# Mutations in a nanobody against heat shock protein 15

Target, heat shock protein 15 from Pseudomonadota: MDKQTKVTKVRVDKWLWAARFFKTRSLAKAAIEGGKVQLEGQRVKVSREIAIGDRLTIRQGWDEKDITVRSLSDQRGPASRAQELYEESVESIARRERETLLRRAAGGLNRPDHRPDKHQRRQISRLRRDGGPNPEGD

Starting nanobody (VHH): QWQLVESGGGLVQAGGSLRLSCTASGFTFSIYRFGWYRQTAGNEREWVAFIYKGGITDYADSVKGRFTISRDNAKNTVYLQMNSLKPEDTAVYYCAARNVDEDSEIHWGQGTPVTVSS

Structure prediction before any mutation:
């Protein structure tokens, strides 16, 4: 479906909101200022104008998405329209799926009877970073 | 001040090939991302291909496998090799440049018309 009015310029904060990466423009602005949005590997100012073909890395909680801008919009429409504004790379999708599987495996691996308690979470963290100062603790 | 000049457009039969060129002047070519767009009458300008300063390329689905974008930094020139042309490829083709390291707008050439006859 074609637009009646063509958008030729849109700020990155407004575009992120229009594409539904953030619920509000203020949240998009905060994410940009917090370094959670990079344009081709560089931090951007909230006022930076986005263009088709720009490659963005966007961090949202646990997820990191690499996307390419496919369309410009200053309007926040339904989710189906928002998805048309960008394309996530195959590598980005695969990475998120793998990370989700690893988190599920770590949470449910070998322990169907118990959820990780405080001791187990510390032990998992130590295994991940064990090159540090305190190897055993007990 | 800088300038983009497209060339290489023209009339070609379906199945034929054309090579478009876009020569840039007045700046350091190697730090720009370049692209080709096309526009048919009454429609929005649509992207065709991008080449990033690191050499990565990207193509619209409608041209994948038929079109190849390349750049020659020594000649300050971007090329679009268009093979297996179809009547649907008929459009005015525009070169575009963007310096993603600076907060600059997209710079456009004047366009070069391509007509693919059946």
């Amino acid at each position: 479906m074609d637009k009646q009015t063509k958008v030729t310029k849109v700020r990155v904060d407004k575009w992120l909101w229009a594409a539904r990466f953030f619920k509000t423009r203020s949240l998009a602005k905060a994410a940009i200022e917090g370094g959670k949005v990079q344009l081709e590997g560089q931090r951007v100012k909230v006022s930076r104008e986005i263009a088709i073909g720009d490659r963005l890395t966007i961090r949202q909680g646990w997820d990191e998405k690499d996307i390419t801008v496919r369309s410009l919009s200053d309007q926040r429409g339904p989710a189906s329209r928002a998805q048309e504004l960008y394309e996530e790379s195959v590598e980005s999708i695969a990475r998120r799926e793998r990370e989700t599987l690893l988190r599920r495996a770590a949470g449910g691996l070998n322990r169907p009877d118990h959820r990780p308690d405080k001791h187990q979470r510390r032990q998992i963290s130590r295994l991940r970073r064990d090159g540090g100062p305190n190897p055993e603790g007990d | 001040q800088w300038q983009l000049v497209e060339s290489g457009g023209g009339l070609v039969q379906a199945g034929g090939s054309l090579r478009l060129s876009c020569t840039a002047s007045g700046f350091t070519f190697s730090i720009y991302r370049f692209g080709w767009y096309r526009q048919t009458a009454g429609n929005e300008r649509e992207w065709v291909a991008f080449i990033y300063k690191g050499g990565i390329t990207d193509y619209a689905d409608s041209v994948k496998g038929r079109f190849t974008i390349s750049r020659d930094n020594a000649k300050n020139t971007v090329y679009l090799q268009m093979n297996s042309l179809k009547p649907e490829d008929t459009a005015v083709y525009y070169c575009a440049a963007r310096n993603v390291d600076e907060d600059s707008e997209i710079h456009w050439g004047q366009g070069t018309p391509v007509t693919v006859s059946s």

The site centered on target residues Arg48 to Arg55, together with Glu40 and Arg70. Nanobody Arg33 (CDR1) and Arg98 (CDR3) formed salt bridges with target Asp54, while nanobody Trp47 (framework), Phe50 and Tyr52 (both CDR2) lay along target Ile52, Gly53 and Arg55. Numbering is sequential along each chain and follows no antibody scheme.

All structures and outcomes described here came from computation, and none was measured. Each step mutated the best design so far and was ranked against it.

(1) Mutating aspartate 101 to serine in CDR3 gave a predicted gain. The aspartate had only grazed target Gln42 and Arg48, whereas the serine hydrogen-bonded to Gln42. A small hydroxyl apparently suited this amide, although nanobody Glu44 lost its contact with target Lys6. The mutation was kept.

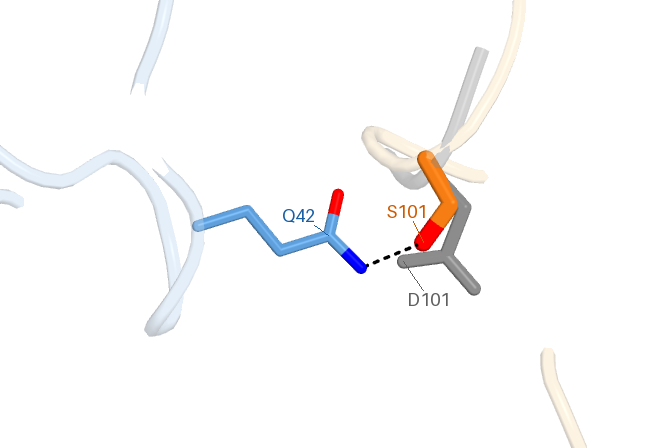
Aspartate 101 to serine beside target Gln42, with the old side chain in gray, the new in orange and the target in blue. Throughout, dashed lines are the polar contacts of just the one model drawn; the discussion ignores those that don't recur across predictions.

(2) Isoleucine 56 to serine, in CDR2, was computed to be favorable. Marginal contact with target Arg55 became a hydrogen bond, suggesting that a polar group made a better neighbor for the arginine than a hydrocarbon did. Nanobody Glu44 also returned to target Lys6 and formed a salt bridge with it. Ser56 was carried forward.

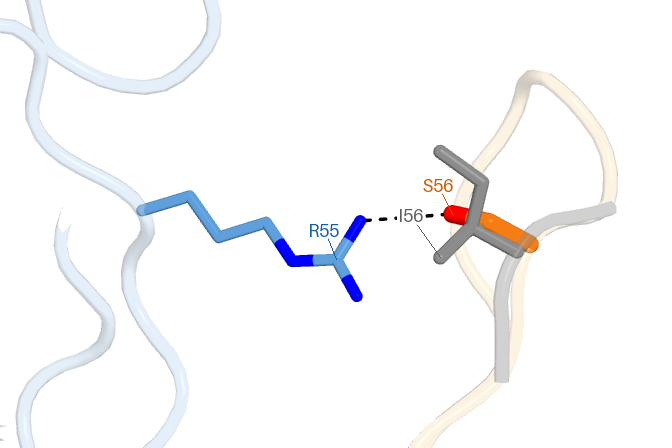
Isoleucine 56 to serine, with target Arg55.

(3) With tyrosine 52 changed to glutamine in CDR2, the design ranked far worse. The tyrosine had rested against target Glu40 and Arg55 and hydrogen-bonded to the Gly53 backbone. The variant could not be placed reliably on the target, perhaps because a flexible amide replaced neither the ring's surface nor the reach of its hydroxyl.

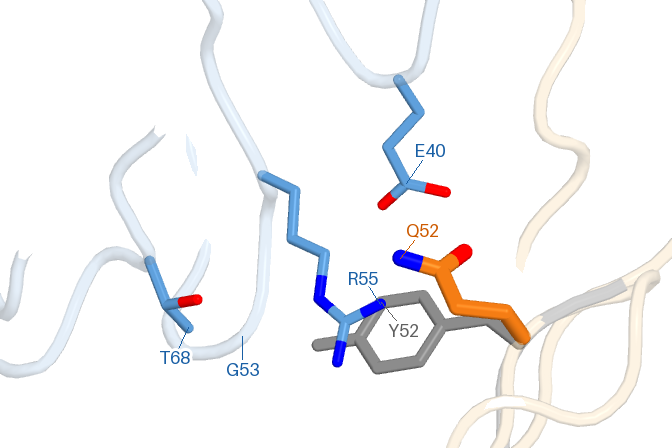
Tyrosine 52 to glutamine, overlaid on the earlier pose with target Glu40, Gly53, Arg55 and Thr68.

(4) Arginine 98 to serine, in CDR3, produced a large predicted loss. The arginine had paired with target Asp54, lain against Ala51 and hydrogen-bonded to the Glu49 backbone. No dependable model of the complex emerged. Serine, short and uncharged, presumably could not span these partners.

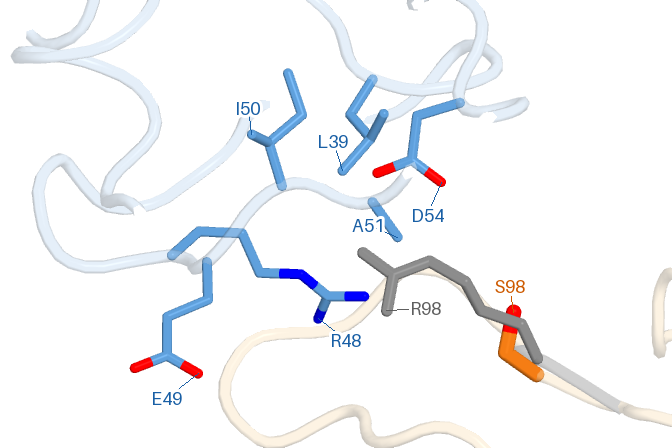
Arginine 98 to serine, overlaid on the earlier pose near target Glu49, Ala51 and Asp54.

(5) Changing arginine 98 to lysine was computed to be strongly unfavorable. The binding geometry was again uncertain, even though the positive charge remained. Engaging target Asp54 and the Glu49 backbone together probably required arginine's broad guanidinium group, which can donate hydrogen bonds in several directions.

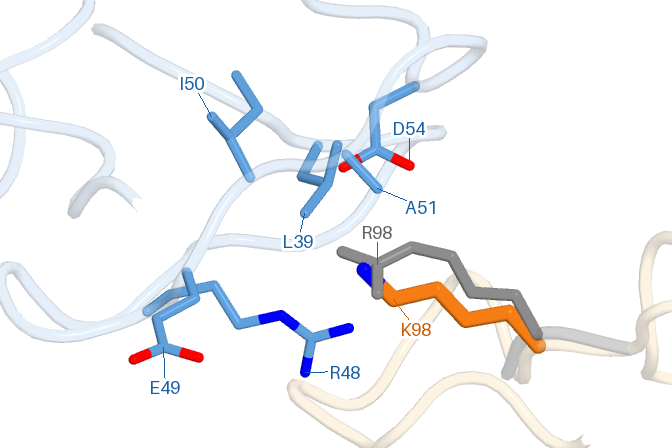
Arginine 98 to lysine, superimposed on the earlier pose beside target Glu49, Ala51 and Asp54.

(6) Tyrosine 52 to phenylalanine in CDR2, combined with glutamate 105 to tyrosine in CDR3, ranked far worse. Phe52 still lay against target Glu40 and Arg55 but lacked the hydroxyl that had bonded to the Gly53 backbone. Tyr105 settled against target Lys9, which the glutamate had only brushed. The missing hydrogen bond was a plausible cause, but neither mutation was tested alone.

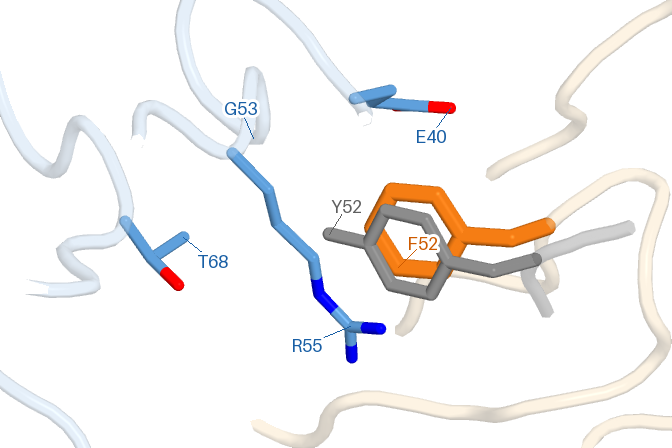
Tyrosine 52 to phenylalanine, with target Glu40, Gly53, Arg55 and Thr68.

(7) Mutating phenylalanine 50 to serine in CDR2 led to a large predicted loss. The ring had covered target Ile52 and Gly53, while serine scarcely reached Gly53, so lost hydrophobic packing was a likely reason. The salt bridge from nanobody Glu44 to target Lys6 also disappeared, as did the hydrogen bond from nanobody Ser104 to the target Glu49 backbone.

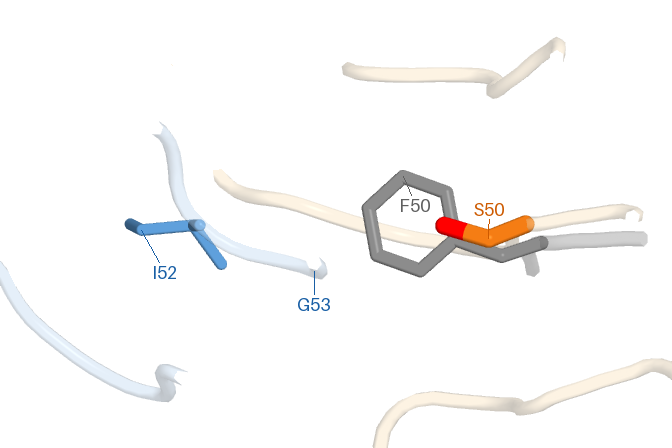
Phenylalanine 50 to serine, with target Ile52 and Gly53.

(8) Phenylalanine 50 to asparagine ranked worse. The amide hydrogen-bonded to the target Gly53 backbone, which may explain why the loss was smaller than with serine, but it did not replace the packing against Ile52. Nanobody Glu44 also parted from target Lys6, and nanobody Arg98 from target Ala51.

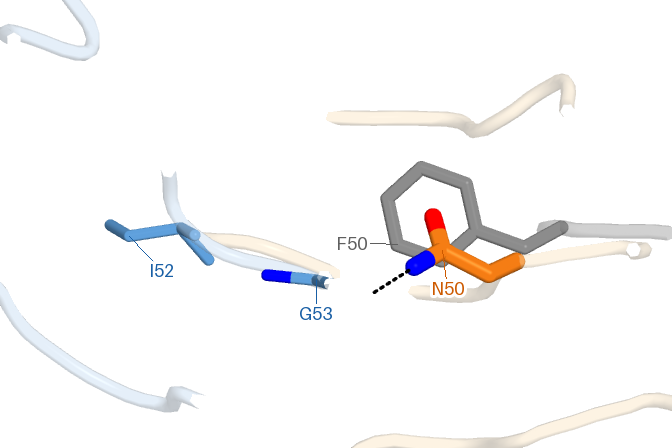
Phenylalanine 50 to asparagine, with target Ile52 and Gly53.

(9) In CDR1, arginine 33 to glutamine was computed to be highly unfavorable. The arginine had formed salt bridges with target Glu40 and Asp54, and had both touched Gly53 and hydrogen-bonded to its backbone. The variant had no reliable placement, consistent with a need for a long, positive side chain beside these carboxylates.

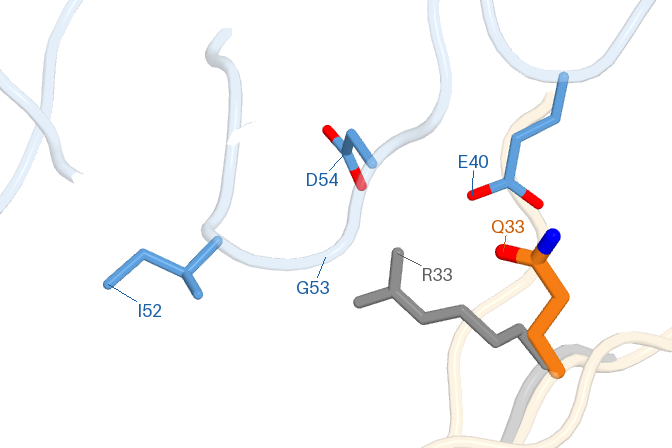
Arginine 33 to glutamine, overlaid on the earlier pose with target Glu40, Ile52, Gly53 and Asp54.

(10) Arginine 98 to leucine and serine 104 to alanine, both in CDR3, together gave a large predicted loss. Each original residue had hydrogen-bonded to the target Glu49 backbone, and Arg98 had also paired with target Asp54. Nonpolar side chains could offer neither interaction, and the complex was not modelled with confidence. The earlier results at position 98 suggested that removing the arginine could have sufficed, leaving the effect of Ala104 unknown.

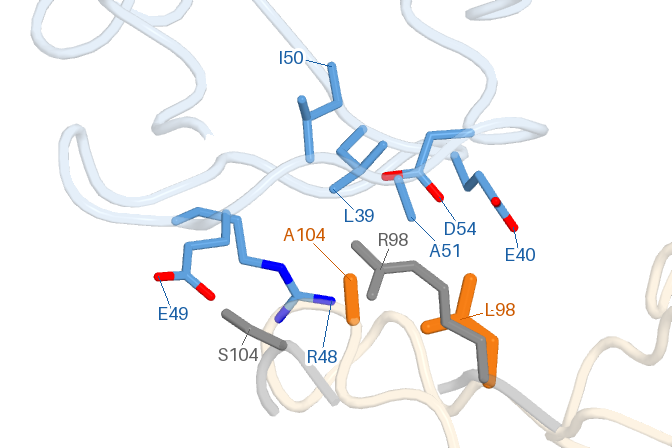
Arginine 98 to leucine and serine 104 to alanine, overlaid on the earlier pose near target Glu49, Ala51 and Asp54.

(11) Phenylalanine 34 to methionine in CDR1, combined with valine 100 to proline in CDR3, ranked better. Neither residue at position 34 made lasting contact with the target. Proline, like valine, sat against target Leu39 and Glu40 and hydrogen-bonded through its backbone to Arg48, while nanobody Arg33 lost its salt bridge with target Glu40. The contacts did not explain the gain. Proline may have stiffened the loop, or methionine adjusted internal packing, but their effects were not separated. Both joined Ser56 and Ser101 in the best design so far.

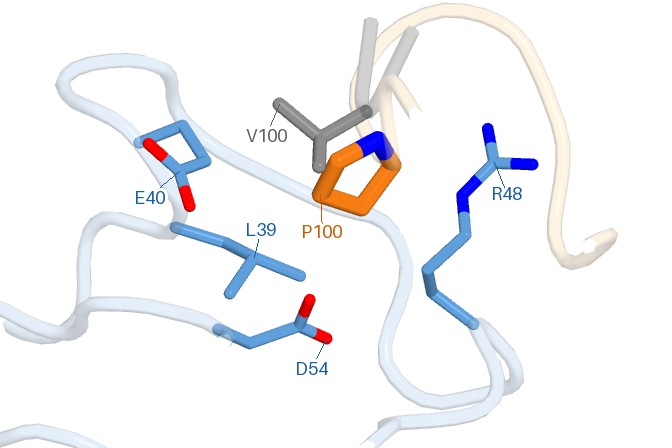
Valine 100 to proline, with target Leu39, Glu40, Arg48 and Asp54.

(12) Tyrosine 52 to arginine was computed to be strongly unfavorable. The arginine formed a salt bridge with target Glu40, but gave up the Gly53 backbone bond and brought positive charge close to Arg55. The nanobody shifted, breaking the links from its Asp58 to target Arg70, its Arg33 to the Ile52 backbone and its Ser104 to the Glu49 backbone. Its Tyr37 gained a hydrogen bond to the target Ile52 backbone, and its Asp61 approached the like-charged target Glu87. The new bonds apparently could not offset the repulsion and lost contacts.

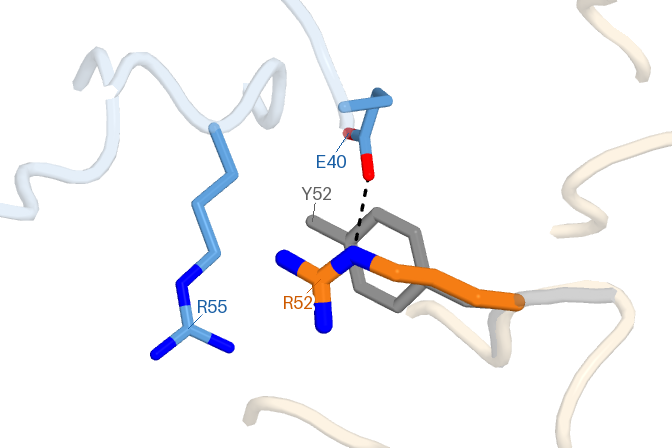
Tyrosine 52 to arginine beside target Glu40 and Arg55, with the previous nanobody laid onto the new pose.

(13) Changing glutamate 105 to glutamine in CDR3 left the ranking about the same. In the best design so far, the glutamate had come to form a salt bridge with target Lys9, whereas glutamine made no persistent contact. That ion pair therefore seemed to contribute little. The mutation was not kept.

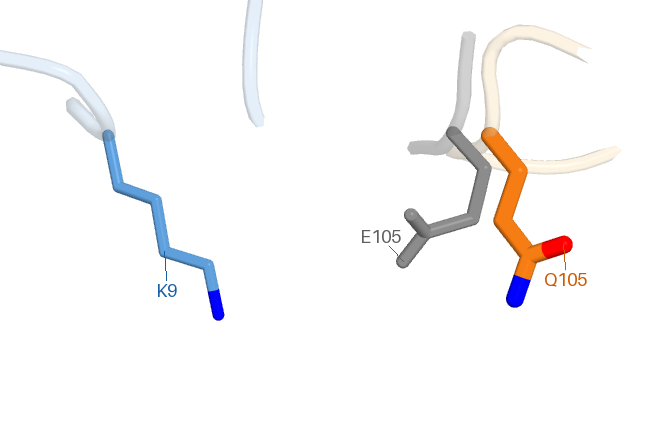
Glutamate 105 to glutamine, with target Lys9.

(14) Arginine 33 to asparagine ranked far worse. A hydrogen bond to target Glu40 replaced the salt bridge with Asp54 and the bonds to the Ile52 and Gly53 backbone. Nanobody Tyr52 also lost its packing against target Glu40, and nanobody Ser104 its contacts with target Glu49. A short, neutral amide seemed unable to sustain this network.

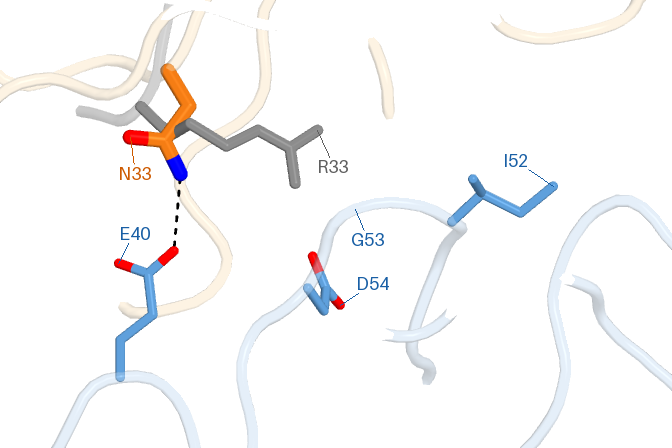
Arginine 33 to asparagine, with target Glu40, Ile52, Gly53 and Asp54.

(15) Mutating arginine 33 to methionine brought a large predicted loss. Methionine stayed against target Gly53 but made neither the salt bridge nor the backbone hydrogen bonds, and nanobody Tyr52 again lost contact with target Glu40. Taken with the glutamine and asparagine variants, this suggested that neither length nor polarity alone could stand in for arginine.

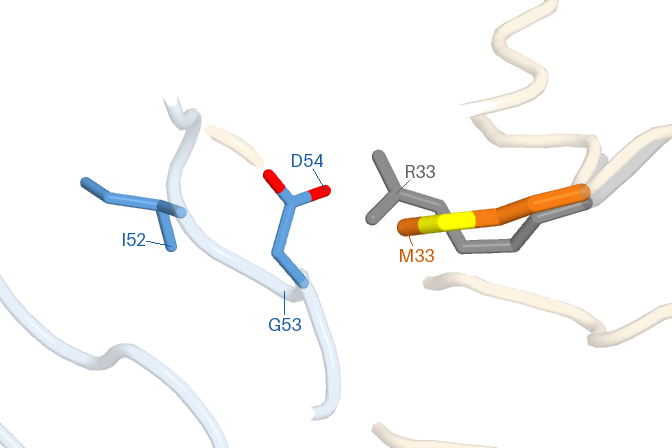
Arginine 33 to methionine, with target Ile52, Gly53 and Asp54.

(16) Threonine 57 to serine in CDR2, together with aspartate 103 to serine in CDR3, was computed to be roughly neutral. Position 57 lost a faint contact with target Arg55, and position 103 only skimmed target Arg48 before and after. Both appeared peripheral to the interface, and neither mutation was kept.

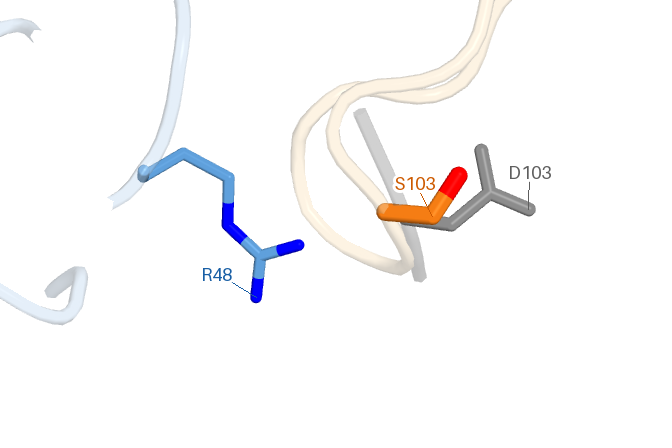
Aspartate 103 to serine, with target Arg48.

The best design overall came from step 11 and ranked far better than the start. It carried phenylalanine 34 to methionine, isoleucine 56 to serine, valine 100 to proline and aspartate 101 to serine.

Final nanobody: QWQLVESGGGLVQAGGSLRLSCTASGFTFSIYRMGWYRQTAGNEREWVAFIYKGGSTDYADSVKGRFTISRDNAKNTVYLQMNSLKPEDTAVYYCAARNPSEDSEIHWGQGTPVTVSS

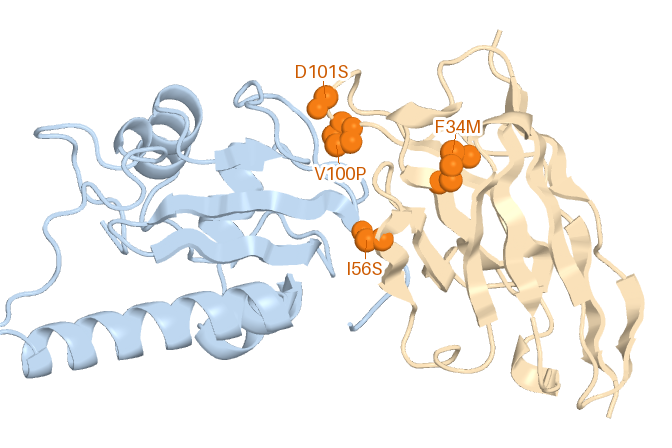
The final complex, with the target in pale blue, the nanobody in pale orange and side chains that differ from the start as orange spheres.

For this target, the predictions favored an interface carried by nanobody positions 33, 50, 52 and 98. Arginine was preferred at 33 and 98, where it paired with target Asp54 while hydrogen-bonding to the nearby backbone. Position 50 did best with a hydrophobic ring over target Ile52 and Gly53, and position 52 with a tyrosine that combined packing against target Glu40 and Arg55 with a bond to the Gly53 backbone. Around this core, serines at 56 and 101 were favored as hydrogen-bond partners for target Arg55 and Gln42, and nanobody Met34 and Pro100 were supported only as a pair. Positions 57, 103 and 105 tolerated modest polar changes.

The predictions argued against replacing either core arginine, even with lysine at 98, against exchanging the rings at 50 and 52 for smaller polar groups, and against placing a positive charge at 52 beside target Arg55.